The surface this binder covers is mixed: a greasy, aromatic-rich patch lies at its centre, and charged and polar residues surround it. It belongs to a putative methyltransferase from Bacteroidota, and the sequence used may be a single domain of that protein. The structures here are models, and every effect on binding comes from a prediction model's scoring of the interface, not from an experiment.

Target sequence: MPVKFSNKKLLEVACGTGYWTQYIAETAQSIVAIDINKEVIEIAQKKKYPPGKVGFEIVDIYNLAAFNGLFEAAFGGFIWSHIPVEKLSDFIDVVHERVLKNGLIIFVDNKYVEGSSTPVFKTDDAGNTYQRRRLQDNTEHLVLKNFPKAEEISRLLSSRATDLEYIELENYWVIKYRKA

Starting binder, 64 residues: MIRTFLVQDADGDLHIVDLDVDDDEDSLARALQREFPGQDVEASEMTESEYDALVRLLGSPTVQ

Co-folded model of the target and the binder:
Amino acid sequence: MPVKFSNKKLLEVACGTGYWTQYIAETAQSIVAIDINKEVIEIAQKKKYPPGKVGFEIVDIYNLAAFNGLFEAAFGGFIWSHIPVEKLSDFIDVVHERVLKNGLIIFVDNKYVEGSSTPVFKTDDAGNTYQRRRLQDNTEHLVLKNFPKAEEISRLLSSRATDLEYIELENYWVIKYRKA
Amino acid sequence: MIRTFLVQDADGDLHIVDLDVDDDEDSLARALQREFPGQDVEASEMTESEYDALVRLLGSPTVQ
Repeated sequence: MPVKFSNKKLLEVACGTGYWTQYIAETAQSIVAIDINKEVIEIAQKKKYPPGKVGFEIVDIYNLAAFNGLFEAAFGGFIWSHIPVEKLSDFIDVVHERVLKNGLIIFVDNKYVEGSSTPVFKTDDAGNTYQRRRLQDNTEHLVLKNFPKAEEISRLLSSRATDLEYIELENYWVIKYRKA
Repeated sequence: MIRTFLVQDADGDLHIVDLDVDDDEDSLARALQREFPGQDVEASEMTESEYDALVRLLGSPTVQ
């Protein structure tokens, strides 16, 4: 089975500590890997990559307009669930502005798994779901984490994508499509 | 044995980590406490088949 990002100029959004960056860099032409969190980027930079293939940027995804040129592909792992519902179309449009027409785009994220996932604590008026996390000092805070259904994803992408595939795994979902 | 987990830490940040865990019921909890000391974390295993599917999709040439 052919590797999907082989020999492509890739944008990786929300690269975290570079876990997937390591694998993608083996065959991609180049990667620009971004995350807003400086600390995870510092961890990512300490891993090993083929020389000259990976550039890391500490950047808010909504500031991508400053990047020159266009990418042939994009990957986002575990970012979609943390985007507020009312900001999803803007998020997708910003990513798509940096990707060539017919460029390959893949997102991976969590499914909600009853009995395994942290229960949803609250839903807001826009339909965002939140989970409660307890800190070491017993204080609590809320984490926005959405679990979109395939129909919601398809509707959002209906004018933005061609060849959309929704791939369901045991604990995760994957979408793969071409930018319209 | 080395197993892959997606972990959400107490600040809501996500990590994909490889942990040395076995079938002992406390082994995962000990590994998570070692990697994320003092935190109430959520961990979801990425099964071997899921891991293989993602790695084949994203980076490694297939061996089939």

In the starting model, binder helix 2 set L54 and L58 against the greasy patch, around target W20, F75, I106 and V108. Strand 2 added I16 beside target Y19, W20 and F78. At the edge, binder E42 paired with target R133, and E50 bonded to the backbone of target E170 and N171. This design was the first reference.

## Step 1: G12M

G12 sits in the binder's strand 2 and had no lasting contact with the target. The mutation swapped a residue without a side chain for a long, flexible, greasy one. Predicted affinity was essentially unchanged, so the reference stayed. M12 did reach target H82 and V143, but D18 lost its hydrogen bond to target Y19, which may have offset the gain.

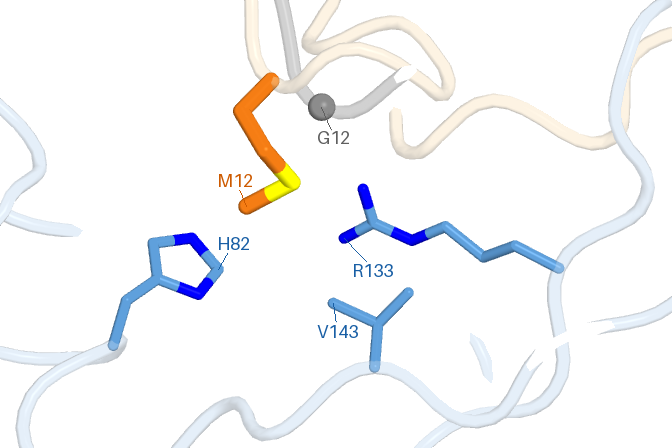
G12M with target H82, R133 and V143 (blue); the old side chain is gray and the new one orange. Each close-up shows one of several predicted models, with close polar atoms joined by dashes; a bond that most other predictions lack is treated as absent in the text.

## Step 2: D40Y and M46I

Two loop residues changed together. D40 lay only loosely near target R133 and R134, while M46 touched target W20, F78 and Y172. The double mutant scored level with the reference, which was kept. Y40 now rested against both arginines, but I46 kept only Y172, perhaps because isoleucine is shorter than methionine. The binder's pose also shifted, so the separate effects can't be read.

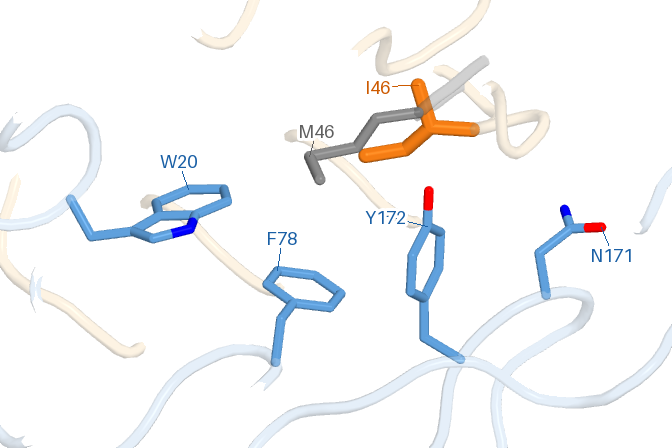
M46I beside target W20, F78, N171 and Y172.

## Step 3: L6I and G12A

L6, in strand 1, leaned on target F78; G12 again started without a steady partner. With both mutations, the design was predicted to be a weaker binder, and the reference stood. The new side chains did make contacts: I6 with target F78 and Y172, A12 with V143. Elsewhere, D18 lost its hold on target Y19 and L57 lost a backbone hydrogen bond to K4. Those losses may explain the drop, but the pair can't be untangled.

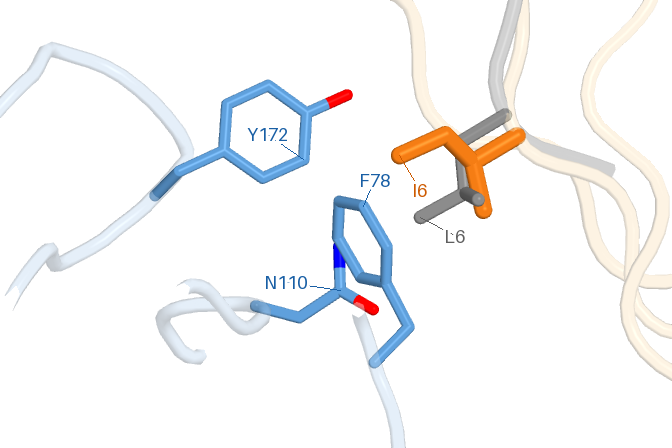
L6I near target F78, N110 and Y172.

## Step 4: L58Y and P61L

L58, on helix 2, was buried among target F5, W20, F75 and I106. P61, in the loop after the helix, touched target T27. Changing both was expected to weaken binding severely, and the reference was retained. The model could not place the complex with confidence, so there are no new contacts to interpret. A plausible cause is that tyrosine, bulkier than leucine and carrying a polar hydroxyl, suited the greasy pocket poorly, though P61L may have contributed.

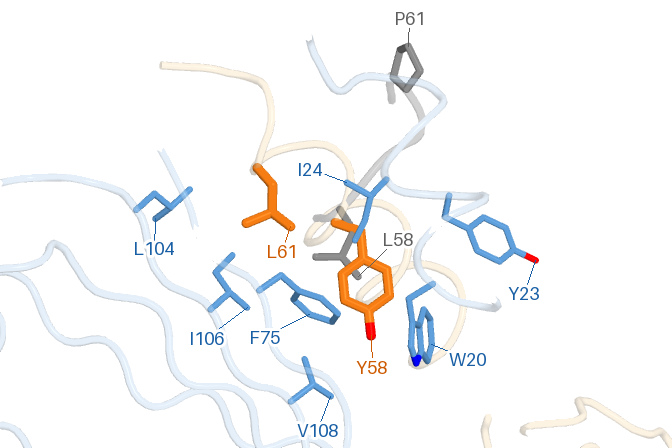
L58Y and P61L, with target W20, Y23, I24, F75, L104, I106 and V108.

## Step 5: S44T and L54I

S44, in strand 3, made a backbone hydrogen bond to target Y172. L54, on helix 2, sat against target W20, V108 and L169. The modelled interaction got stronger with the two mutations, and this design became the reference. I54 kept all three of its neighbours, while T44 kept the backbone bond and added contact with target N171. Threonine's extra methyl group may have helped, but L54I could equally be responsible.

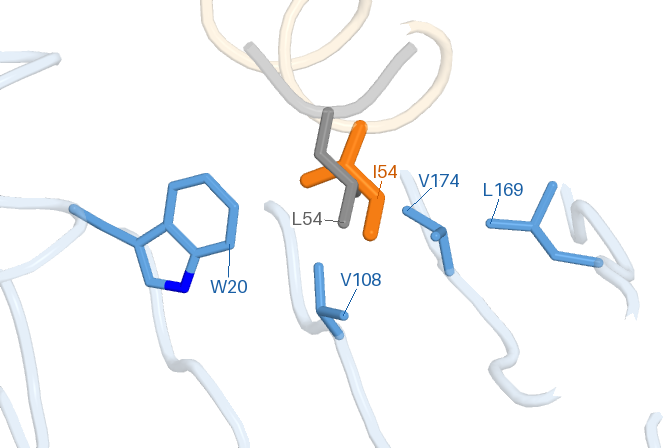
L54I against target W20, V108, L169 and V174.

## Step 6: I16V and T47E

I16, in strand 2, touched target Y19, W20 and F78. T47, in a loop, had only a faint contact with target E170 and N171. Together the mutations were predicted to diminish binding, so the reference did not change. V16 held the same three neighbours, but E47 had no steady partner, and T44 and E45 lost their backbone bonds to target Y172. Placing a negative charge near target E170 may have been unfavorable.

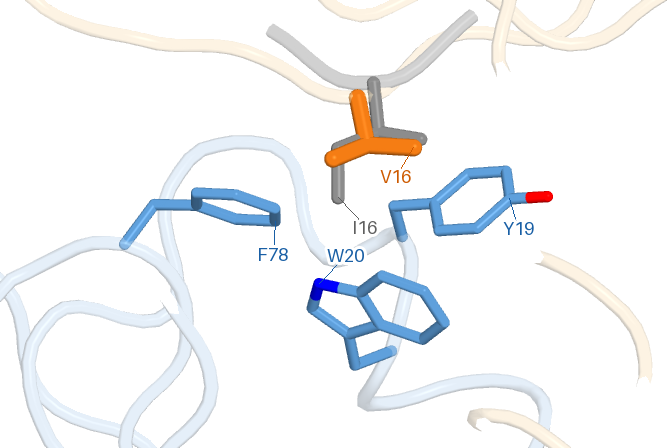
I16V with target Y19, W20 and F78.

## Step 7: E50R and Y51V

These neighbours sit on helix 2. E50 hydrogen-bonded to the backbone of target E170 and N171, despite the like charge of E170 nearby. Y51 hydrogen-bonded to target Y19 and also lay against W20. The double mutant scored far below the reference, which stayed in place, and no trustworthy arrangement emerged. Valine's side chain cannot hydrogen-bond as tyrosine's can, which may be part of the problem; the share due to E50R is unknown.

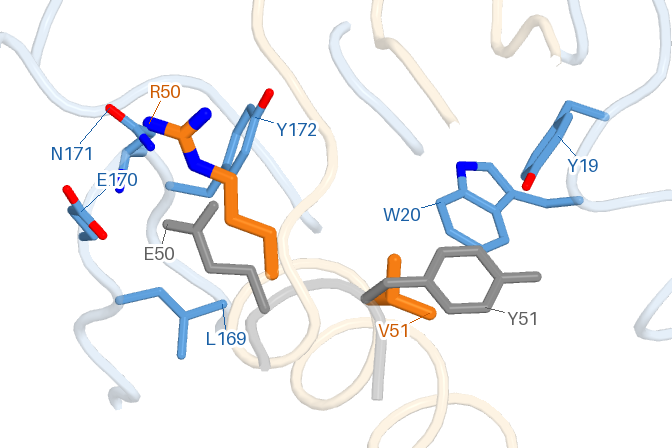
E50R and Y51V laid onto the earlier pose, with target Y19, W20, L169, E170, N171 and Y172.

## Step 8: L14P

L14, in strand 2, rested on target F78. Replacing it with proline, on its own, was predicted to boost binding, and L14P joined the reference. P14 still met F78. Around it, L6 reached target Y172, Q8 reached K145, and E42 bonded to the backbone of T118, while Y51 lost its bond to Y19. Proline's rigidity may have favored this arrangement, but the contacts don't settle the matter.

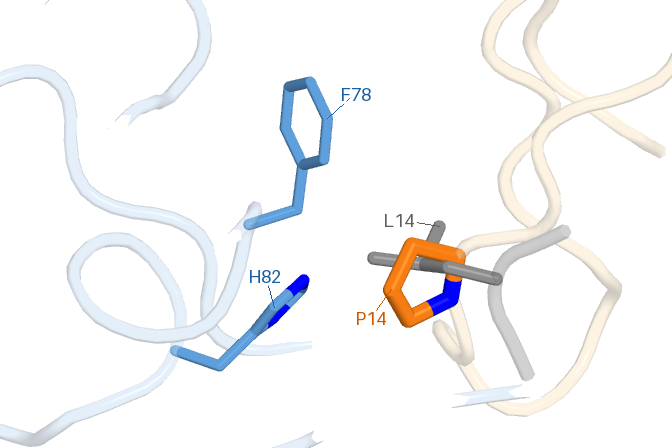
L14P near target F78 and H82.

## Step 9: I16V and V55L

I16 still touched target Y19, W20 and F78. V55, on helix 2, made only slight contact with W20. This pair scored above the reference and replaced it. V16 again kept its three neighbours, and L55 now sat firmly against target W20 and Y23. The larger greasy side chain probably filled space beside those aromatics. I16V had also appeared in the weaker pair of step 6, which casts more suspicion on T47E there.

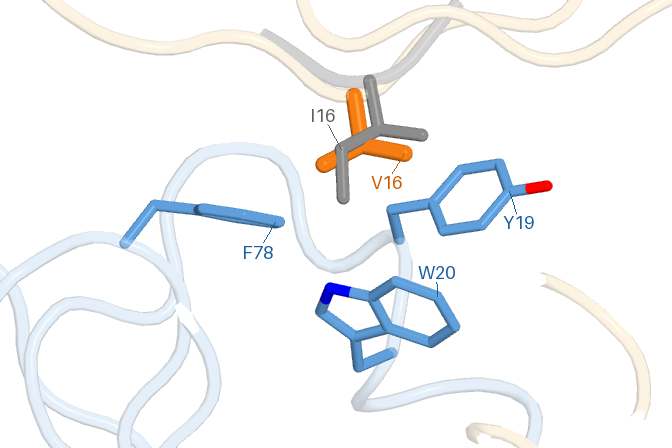
I16V with target Y19, W20 and F78.

## Step 10: E45D and S60R

E45, in strand 3, made a backbone hydrogen bond to target Y172. S60, in the loop after helix 2, touched target Y23 and hydrogen-bonded to E26. Predicted affinity barely moved, and the reference remained. R60 formed a salt bridge with E26, as opposite charges should allow, and D45 kept its backbone bond. Lost contacts from P14 to H82 and from M46 to F78 may have cancelled any benefit.

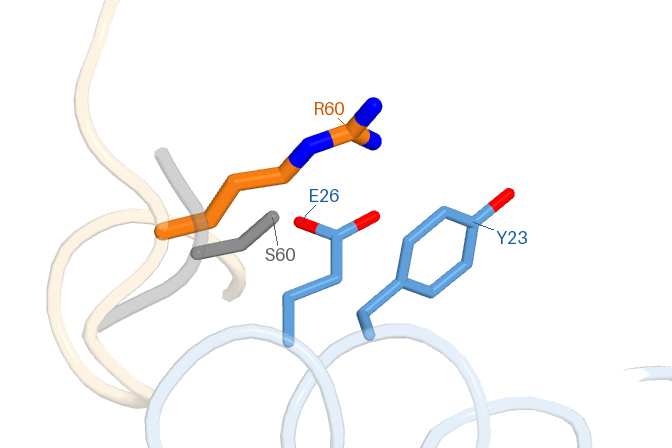
S60R beside target Y23 and E26.

## Step 11: D40E and A53V

D40 hovered near target R133 and R134, and A53, on helix 2, grazed L169. No real change in binding was predicted, and the reference carried on. V53 gained a fuller contact with L169, while E40 stayed only loosely near R134. The added greasy contact was perhaps too small to matter.

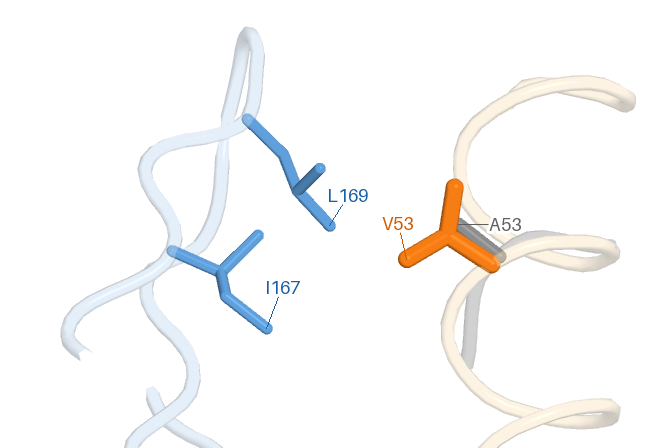
A53V near target I167 and L169.

## Step 12: E42M and E50I

E42, in strand 3, formed salt bridges with target R133 and K145 and bonded to the backbone of T118. E50 still bonded to the backbone of E170 and N171. With both acids replaced by greasy residues, the modelled interaction became far weaker, and the reference was kept. Again, the complex had no reliable pose. Neither new side chain can form those salt bridges or hydrogen bonds, a likely reason for the fall, though the two losses can't be weighed separately.

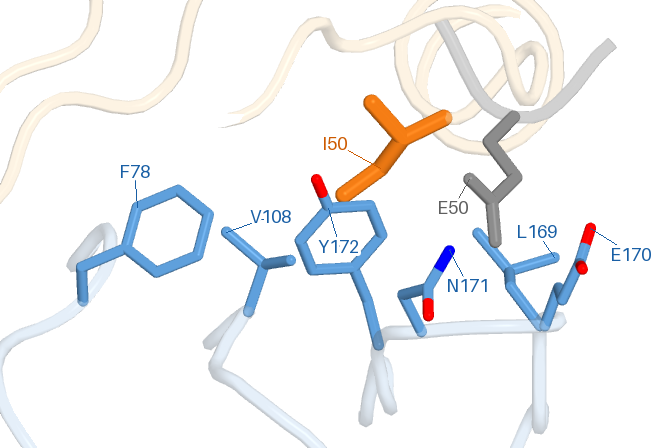
E50I with target F78, V108, L169, E170, N171 and Y172.

## Step 13: D13Q and Y51R

D13, in strand 2, came only lightly near target N37. Y51 hydrogen-bonded to target Y19 and Y23 and lay against Y19 and W20. The new pair was expected to be a stronger binder and became the reference. Q13 hydrogen-bonded to N37 and touched V40. R51 kept both tyrosine bonds, though not the packing. Polar side chains able to hydrogen-bond seem to suit both spots, but the credit can't be divided.

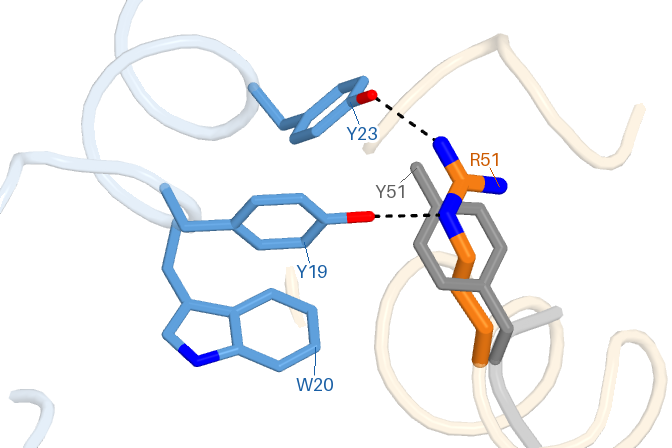
Y51R with target Y19, W20 and Y23.

## Step 14: D40E

Here D40E was tried alone, from a loop residue in loose contact with target R133 and R134. It scored on a par with the reference, which held. E40 found no steady partner. The mutation keeps the negative charge and only lengthens the side chain, so a small effect is unsurprising.

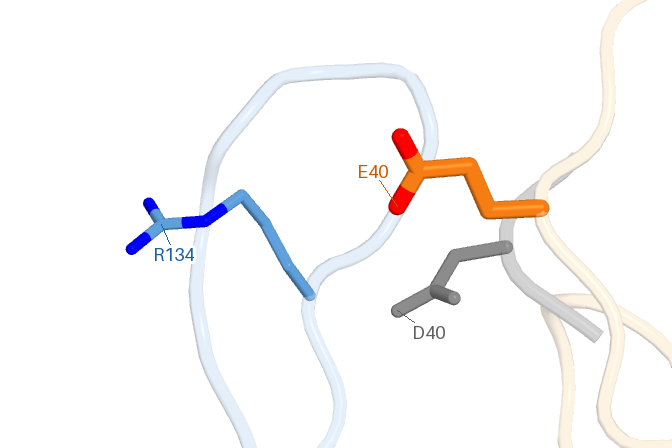
D40E near target R134.

## Step 15: E42D

E42 was bonded to target T118, through both its side chain and its backbone, and salt-bridged to R133 and K145. Shortening this acid left predicted affinity about where it was, and the reference was unchanged. D42 kept R133 and a bond to T118 but lost K145. Retaining the negative charge beside R133 may be what mattered most.

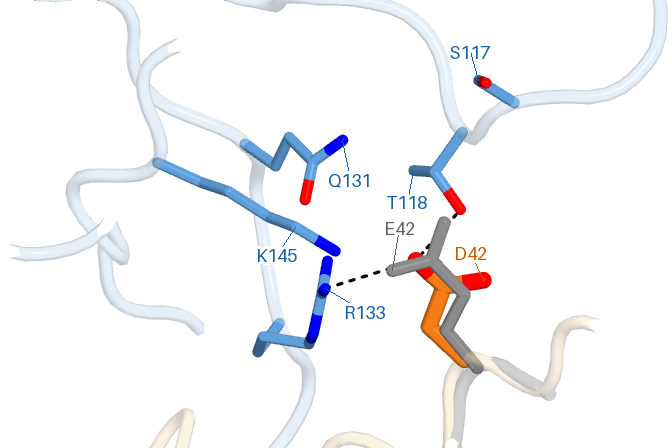
E42D with target S117, T118, Q131, R133 and K145.

## Step 16: D11Y and D40E

D11, in a loop, only brushed target L135 and H141; D40 was again loosely placed by the two arginines. The result was neither clearly stronger nor weaker in the model, so the reference stood. Y11 lay against L135 and H141, and E40 gained a backbone hydrogen bond to R134. Why these extra contacts brought no gain is not evident from the model.

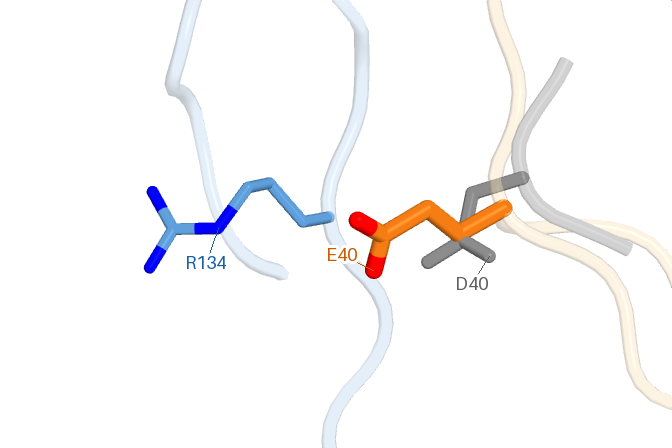
D40E beside target R134.

## The final design

The best design was the reference set in step 13. It carries S44T, L54I, L14P, I16V, V55L, D13Q and Y51R, and its predicted affinity is far higher than the starting binder's.

Final binder: MIRTFLVQDADGQPHVVDLDVDDDEDSLARALQREFPGQDVEATEMTESERDAILRLLGSPTVQ

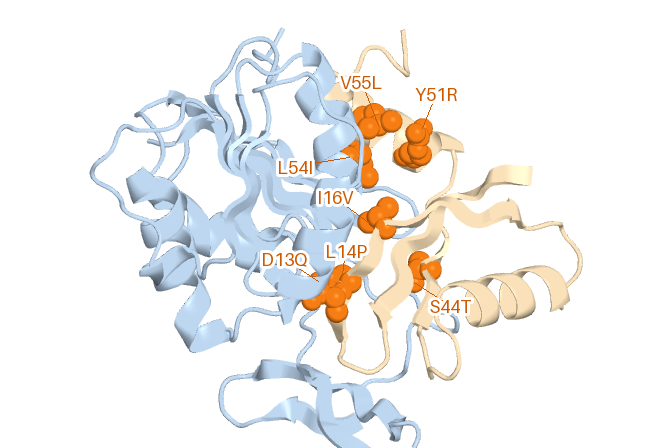
The whole final complex, target pale blue and binder pale orange, with side chains that differ from the start as orange spheres.

## What this target wants from a binder

The predictions favor a greasy helix face against the target's central patch. Positions 54, 55 and 58 carry it: isoleucine at 54 and leucine at 55 came in with improved pairs, and leucine at 58 is best left alone, since tyrosine there was part of a collapse. In strand 2, valine at 16 still met Y19, W20 and F78, and proline at 14 helped on its own.

Around that core, polar chemistry matters. Position 42 wants an acid facing R133; aspartate served about as well as glutamate, while methionine featured in a collapse. Glutamate at 50 looks worth keeping for its bonds to the target backbone, although both replacements were tested alongside other mutations. Position 51 seems to want a side chain that can hydrogen-bond to Y19 and Y23, and glutamine at 13 may help through N37.

Avoid extra negative charge near E170, with the caution that T47E was never tested alone. Expect little from positions 12 and 40, where new contacts brought no predicted gain. A new contact counts for little if established ones are lost elsewhere.